This site on an HK97 gp10 family phage protein asks a binder to handle two kinds of chemistry at once. An open strand edge offers backbone hydrogen bonds, while the helices beside it present greasy side chains interspersed with acidic ones. A partner has to cover the grease without stranding those charges away from water.

The target sequence is: MANFEVSGLDDAIVSFDQLGEDAEKAENKALKAGGEVIKKYQINNVNRSGKAQPHMQDNITVGRPNETDEGKFVNVGPNNKVRHRAIWLEYGTSKMPAYPFIDKSAEQGENEALSAMEKVFLGEIEG

The starting design, a 64-residue minibinder, is: MARRRSSGFVRLMLDLFKRALEELKEAAIALGDEASEEELREARERAREEMIERMRAWFREERQ

Modelled complex:
Amino acid sequence: MANFEVSGLDDAIVSFDQLGEDAEKAENKALKAGGEVIKKYQINNVNRSGKAQPHMQDNITVGRPNETDEGKFVNVGPNNKVRHRAIWLEYGTSKMPAYPFIDKSAEQGENEALSAMEKVFLGEIEG
Amino acid sequence: MARRRSSGFVRLMLDLFKRALEELKEAAIALGDEASEEELREARERAREEMIERMRAWFREERQ
């Protein structure tokens, strides 16, 4: 039997695969939108650290989506240009107290980031 | 172990949706010889609607 599938079934299989691809694209867009919310809080909080950090705020970035066993996620934070200063600010040093602007931003922005992700994901899927 | 890198993150658990989609796709394939082209298209649209409902529920739970 050279072909045991019917034409309608083949079209349905392609349709289901396309729905999965659309969902994955929507996931990536949603993650980026949520990341931008968290980035907004990080910039605001680093600007409130008691002294302006102009190079820090310009180097806070939203990373690419990364697949893991626990789902897909996006990192948000200082890039390599300012990473060492960000580490010192977040955790402190032996001579300088911690100012954990990254943790604070995660706490402040969590629900807003979820709302942004939901809005973008459903907007992409519902169309 | 103390974190040395300073980064935040957001995540999304599409795996619940992807599993539901695969189950519905497999059900549609199992019906393929017995279902019309219109019935298969309707099953796919029902899968889309169910995905939307499951994701709305996931977002509600994450906020609590």
């Amino acid at each position: 039997m050279a072909n045991f599938e019917v034409s309608g079934l083949d079209d349905a299989i392609v349709s289901f695969d396309q729905l999965g691809e659309d969902a994955e694209k929507a996931e990536n867009k949603a993650l980026k939108a949520g990341g931008e919310v968290i980035k907004k809080y990080q910039i605001n909080n680093v600007n409130r650290s008691g002294k302006a950090q102009p190079h820090m705020q310009d180097n806070i970035t939203v990373g690419r989506p990364n697949e893991t066993d626990e789902g897909k996620f996006v990192n948000v934070g200082p890039n390599n240009k300012v990473r060492h200063r960000a580490i010192w600010l977040e955790y402190g040093t032996s001579k300088m107290p911690a100012y954990p602007f990254i943790d604070k931003s995660a706490e402040q922005g969590e629900n807003e980031a979820l709302s942004a992700m939901e809005k973008v994901f459903l907007g992409e899927i519902e169309g | 172990m103390a974190r040395r890198r300073s980064s935040g993150f957001v995540r999304l658990m599409l795996d619940l949706f992807k599993r539901a989609l695969e189950e519905l796709k497999e059900a549609a394939i199992a019906l393929g010889d017995e279902a019309s082209e219109e019935e298969l298209r309707e099953a796919r649209e029902r899968a889309r609607e169910e995905m939307i409902e499951r994701m709305r529920a996931w977002f509600r739970e994450e906020r609590q």

The binder lays a strand along target K72 to V76, sets its first helix against target F16, and runs its second helix past target F121 and L114. Each variant below is built on, and compared with, the best design so far, called the template. All structures and binding effects are computed rather than measured, and may be mistaken.

## Variant 1: R11S/L14K/E62L

Incorporating R11S/L14K/E62L is predicted to reduce affinity. In the template, strand residue R11 lies against target F73, L14 against target A23, E27 and F121, and second-helix E62 against target L114. The variant cannot be placed reliably. A lysine in the partly greasy niche of L14 may be costly, but no mutation is tested alone.

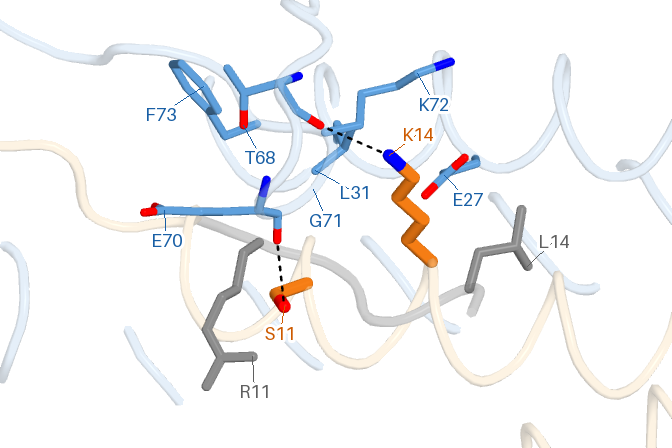
L14K and R11S near target E27, L31 and F73, with old side chains in gray, new ones in orange and target residues in blue. Only one of the repeated predictions is pictured each time, with dashes for its possible hydrogen bonds; the description keeps to bonds found in a majority of the models.

## Variant 2: F17A/R44I/M55Y

With F17A/R44I/M55Y, the binder is predicted to bind more tightly. On the second helix, I44 gives up arginine's hydrogen bond to the target S15 backbone but touches target F4 and A12 as well as S15 and F16, a largely nonpolar patch that plausibly suits it. Y55 stays on target F121 and adds a hydrogen bond to target E27. Binder position 17 has no lasting contact before or after.

The binder also shifts, changing its strand pairing, so credit is hard to assign. This becomes the template.

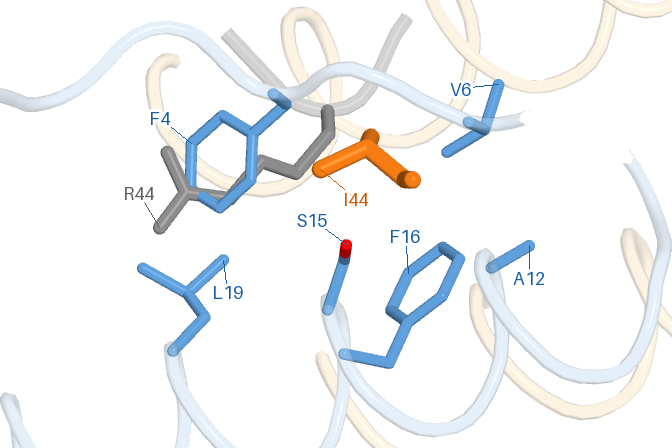
R44I among target F4, A12, S15 and F16.

## Variant 3: F9L

Upon F9L, the complex is expected to form about as readily. Leucine rests on target N75 and G77 just as phenylalanine does, suggesting that this strand position can do without an aromatic ring. The template keeps F9.

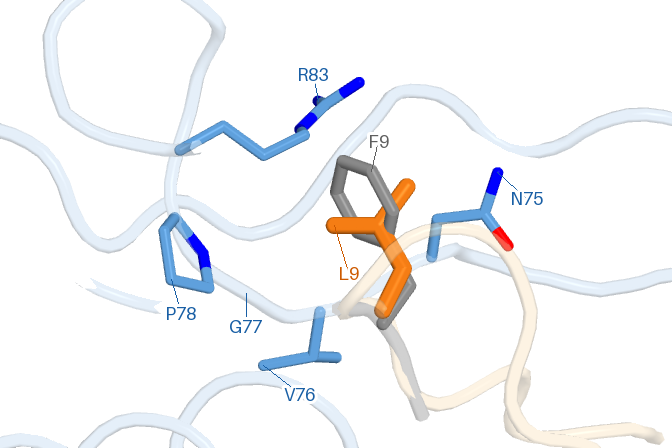
F9L beside target N75, V76 and G77.

## Variant 4: L12G/I44T/Y55M

Judged against the template, L12G/I44T/Y55M confers diminished predicted binding. Glycine strips away the packing of L12 against target G34, V74 and M117, and its backbone pairs with target K72 instead of V74 as the binder moves. The smaller, more polar T44 loses target F4 and A12, and M55 loses the hydrogen bond to target E27. Reduced nonpolar burial is a likely cause.

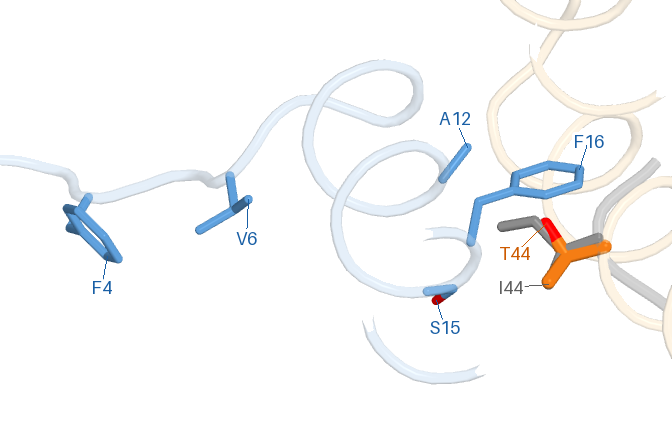
I44T with target F4, A12, S15 and F16.

## Variant 5: R3Y/R11W/M51F

Predicted affinity after R3Y/R11W/M51F is reduced. Near the binder's N-terminus, Y3 still touches target E110 but cannot keep arginine's salt bridge to it. W11 only grazes target K72 and F73, and second-helix F51 holds target L19 and A23 but loses I125. Each new ring gives up something the flexible chain provided.

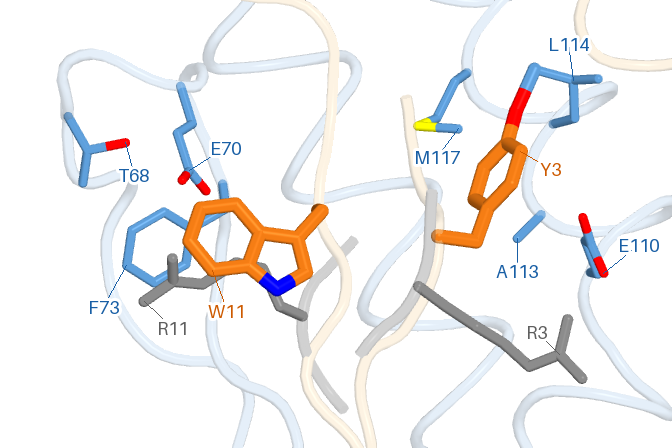
R11W and R3Y with target E70, F73 and E110.

## Variant 6: R11Y/D15R/F59K

Incorporating R11Y/D15R/F59K is predicted to reduce affinity sharply, and no trustworthy structure emerges. In the template, R11 meets target F73, loop residue D15 merely brushes target E70, and second-helix F59 nestles against target M117, E118 and F121. Replacing that ring with a charge is a reasonable suspect, though the other mutations may contribute.

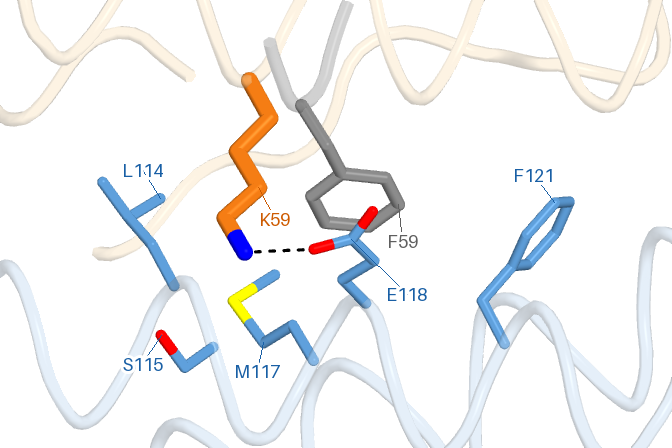
F59K with target M117, E118 and F121.

## Variant 7: F59Y

With F59Y, the modelled binder holds the target less tightly. Tyrosine hydrogen-bonds to target S115 and contacts L114 and E118, but leaves target M117 and F121. The only chemical difference is a hydroxyl, so the new polar bond apparently fails to repay the lost hydrophobic packing.

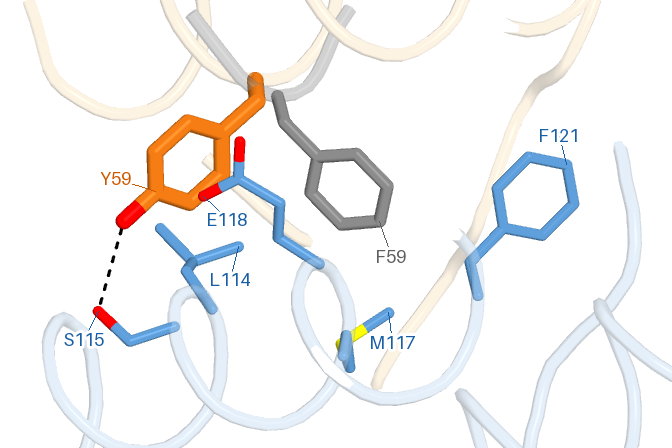
F59Y among target L114, S115, M117 and F121.

## Variant 8: L12K/E45G/F59M

Upon L12K/E45G/F59M, the complex is expected to form far less readily, and its geometry is uncertain. K12 brings a charge to where leucine sat against target V74 and M117, and M59 removes the ring that also meets target M117. Binder E45 hardly reaches target F4, but glycine there could loosen the second helix. Any of these might contribute.

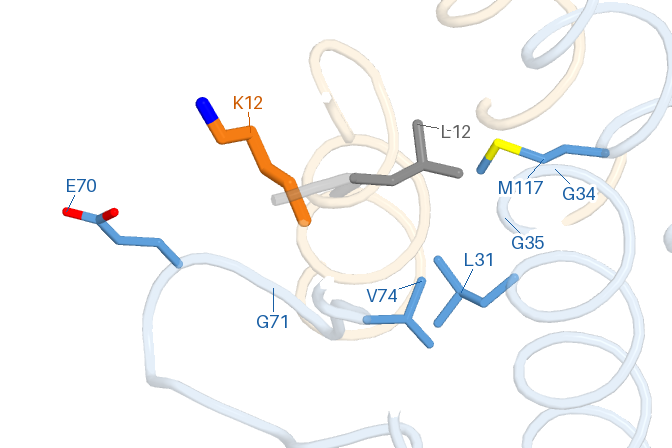
L12K, with the variant overlaid on the earlier design's pose, near target G34, V74 and M117.

## Variant 9: A28V

Judged against the template, A28V confers improved predicted binding. This first-helix position touches target F16 either way, and valine's extra methyl groups probably fill the space beside the ring more snugly. Elsewhere, the binder's A17 backbone gains a hydrogen bond to target E27, and binder R19 gains one to the target D69 backbone. A28V is carried forward.

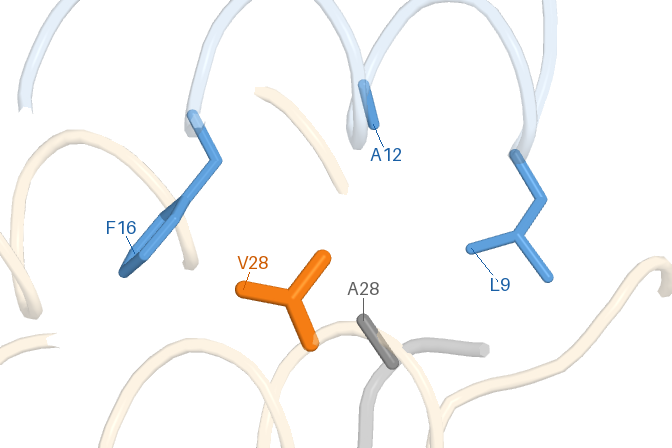
A28V beside target L9, A12 and F16.

## Variant 10: I52R

Computed affinity after I52R is reduced. On the second helix, arginine keeps isoleucine's contacts with target I125 and E126 and even hydrogen-bonds to the I125 backbone. However, binder L21 slips off target F16, and binder R19 loses its bond to target D69. A compact hydrophobe may simply fit better here, despite the neighboring acid.

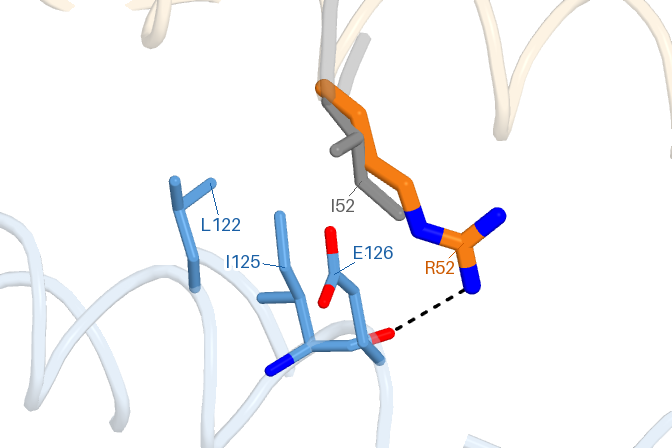
I52R with target L122, I125 and E126.

## Variant 11: L16H/W58V/E62Y

Incorporating L16H/W58V/E62Y is predicted to leave affinity about the same. In the binder's loop, H16 trades packing against target E67 and K72 for hydrogen bonds to target E67 and the E70 backbone. V58 no longer reaches target L114 as tryptophan does, while Y62 retains that contact. Gains and losses may cancel, and the template is unchanged.

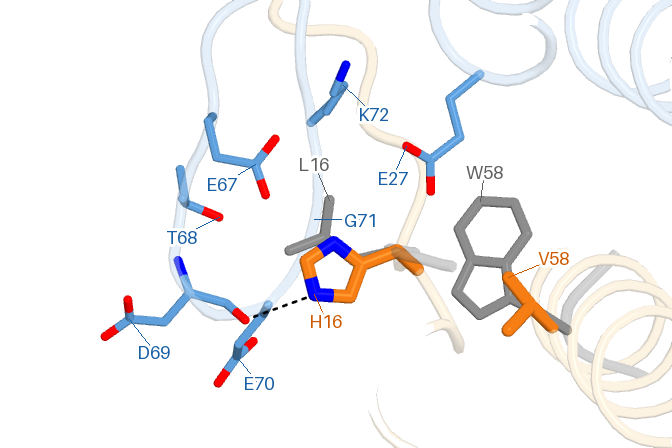
L16H and W58V, shown with target E67, E70, G71 and K72.

## Variant 12: A17N/L40V/E62H

With A17N/L40V/E62H, the binder is expected to bind less tightly. N17 loses the bond from its backbone to target E27. On the second helix, the shorter V40 keeps target A12 but lets go of G8 and L9, while H62 stays against target L114. The visible losses point to binder positions 17 and 40 without separating them.

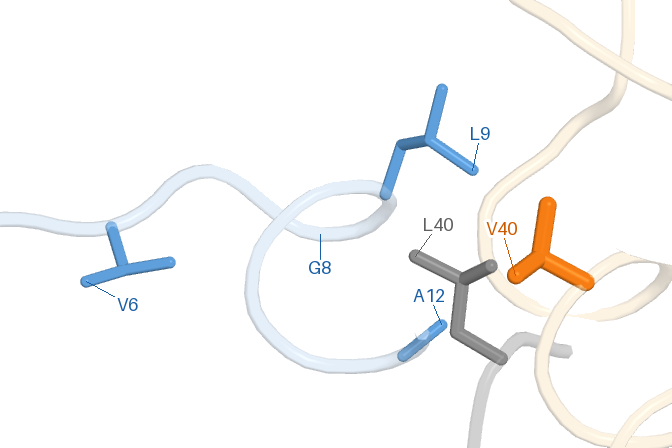
L40V near target G8, L9 and A12.

## Variant 13: E62Y

Upon E62Y alone, the complex is predicted to form less readily. Tyrosine preserves the contact with target L114 and removes a negative charge near target E110, which ought to help, so the local contacts do not explain the result. Since variant 11 includes E62Y and breaks even, its other mutations may compensate.

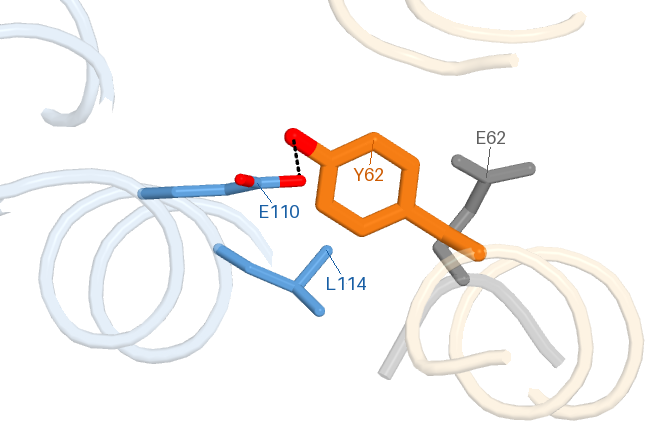
E62Y beside target E110 and L114.

## Variant 14: R5E/E37L/F59H

Judged against the template, R5E/E37L/F59H confers greatly diminished predicted binding. Binder position 5 only skims target Y91 either way, and L37 exchanges contact with target S7 for a glancing one with G8. H59 keeps target L114, M117 and E118 and hydrogen-bonds to the L114 backbone, while binder Y55 loses its bond to target E27. As with tyrosine, a more polar ring at 59 may be the problem.

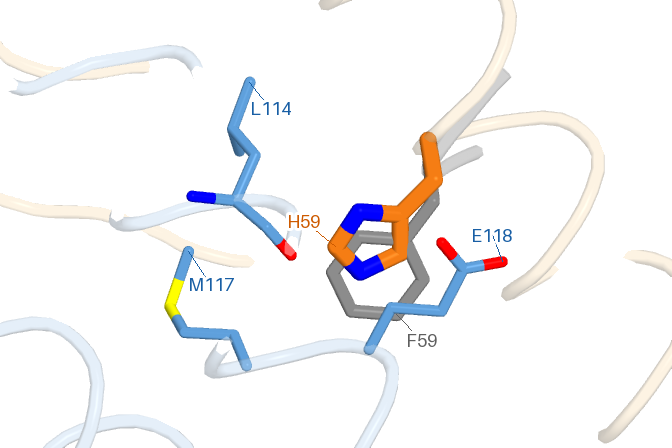
F59H against target L114, M117 and E118.

## Variant 15: F9N/L24I/I52H

Predicted affinity after F9N/L24I/I52H is reduced. N9 stays on target N75 and hydrogen-bonds to the G77 backbone. H52 adds contact with target L122 and a hydrogen bond to E126. First-helix I24 still meets target F16, but binder L21 loses it. Polar groups must shed water to bond, which may explain why these new bonds bring no net benefit.

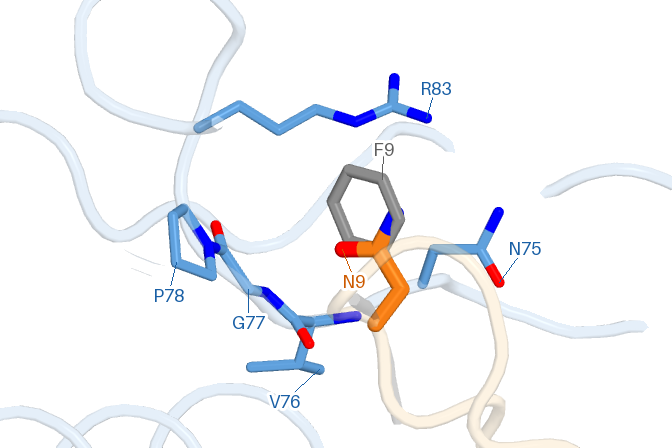
F9N alongside target N75, G77 and R83.

## Variant 16: L21Y/G32V/F59R

Incorporating L21Y/G32V/F59R is expected to cut affinity severely, with no dependable placement of the binder. Tyrosine may crowd the space L21 fills beside target F16 and L19, and valine may strain the loop where G32 grazes target L9. R59 brings a charge to the position that covered target L114 and M117, echoing variant 6.

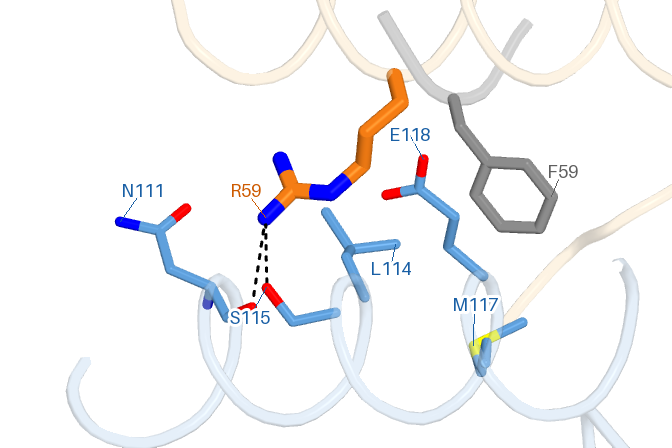
F59R with target L114, M117 and E118.

## Variant 17: R5Y/F9W/V10L

With R5Y/F9W/V10L, the binder is predicted to bind less tightly. Y5 picks up target I102, but W9 loses target G77. L10 keeps target I38 while losing A106 and the backbone pairing with V76. The binder shifts, and its L12 also unpairs from target V74. Bulkier side chains seem to pry the strands apart.

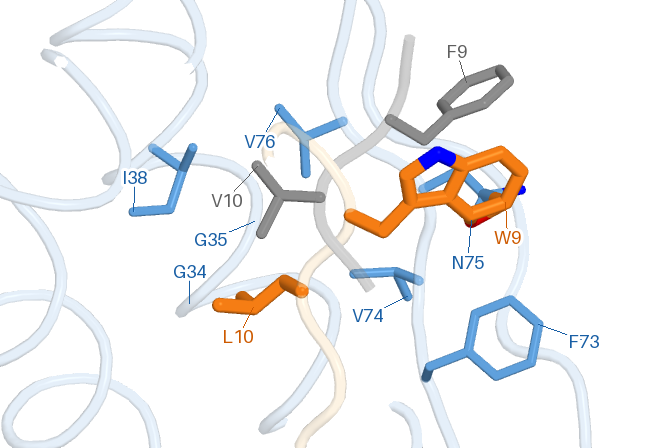
V10L and F9W, with the old binder overlaid on the new pose, near target I38, V74, N75 and V76.

## Variant 18: F59D

Upon F59D, the modelled complex forms far less readily. Aspartate abandons the ring's packing against target L114, M117 and E118, and sets a negative charge close to that same glutamate. This lone mutation shows how sensitive position 59 is, probably combining lost burial with repulsion.

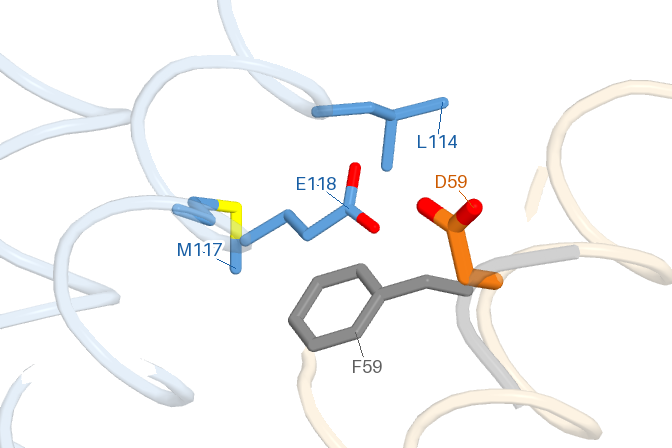
F59D near target L114, M117 and E118.

## Variant 19: L21V/L24V/Y55M

Judged against the template, L21V/L24V/Y55M confers greatly improved predicted binding. Both first-helix valines keep the leucines' contact with target F16, and V21 also keeps target L19. M55 stays on target F121 without tyrosine's hydrogen bond to E27. Meanwhile, binder A17 now nestles against target E27 and F121, and binder V10 reaches target I102.

Smaller side chains may let the binder settle closer, though the contacts do not fully explain so large a gain, and no mutation earns the credit alone. All three are kept.

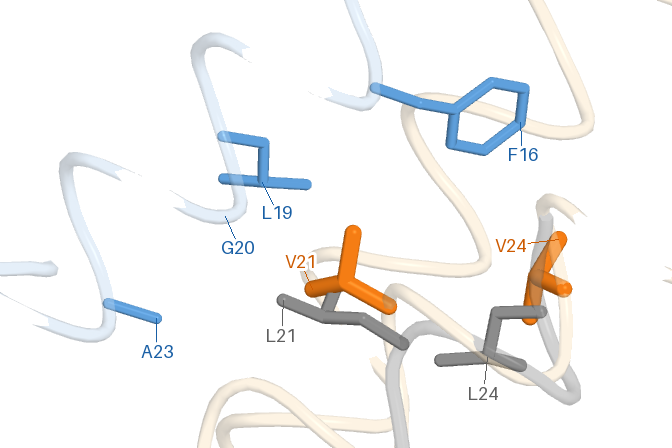
L21V and L24V beside target F16, L19, G20 and A23.

## What this target wants

Variant 19 is the best design overall, with far better predicted binding than the start. It carries F17A/L21V/L24V/A28V/R44I, and position 55 is back to its original methionine.

Its sequence is: MARRRSSGFVRLMLDLAKRAVEEVKEAVIALGDEASEEELREAIERAREEMIERMRAWFREERQ

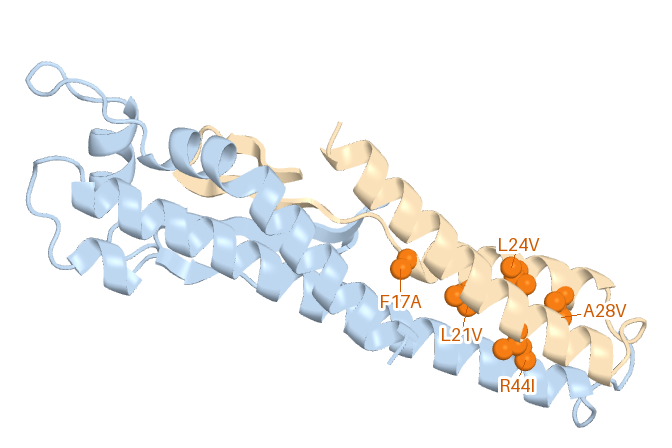
The final complex, with the target in pale blue, the binder in pale orange and side chains that differ from the start as orange spheres.

The predictions favor a binder strand whose V10, L12 and L14 pair with the backbone of target V76, V74 and K72 while tucking aliphatic side chains against the target's helices. Variants that put lysine, glycine or extra bulk at these positions fare worse, though always alongside other mutations. Binder position 9 accepts either phenylalanine or leucine.

Around target F16, they favor compact, branched hydrophobes: valines at binder positions 21, 24 and 28 and isoleucine at 44, with L40 nearby and a small alanine at 17. Of these, only V28 is shown to help on its own.

Along the target's last helix, the favored binder residues are M51, I52, M55 and especially F59. Every variant replacing F59 loses predicted affinity, even when the sole change is an added hydroxyl. Binder K18, K25, R56 and R63 form salt bridges to the surrounding acids, although none is tested here. The main thing to avoid is trading a well-fitted hydrophobe for a charge or an extra hydrogen bond, since these predictions favor close nonpolar packing and an intact strand pairing.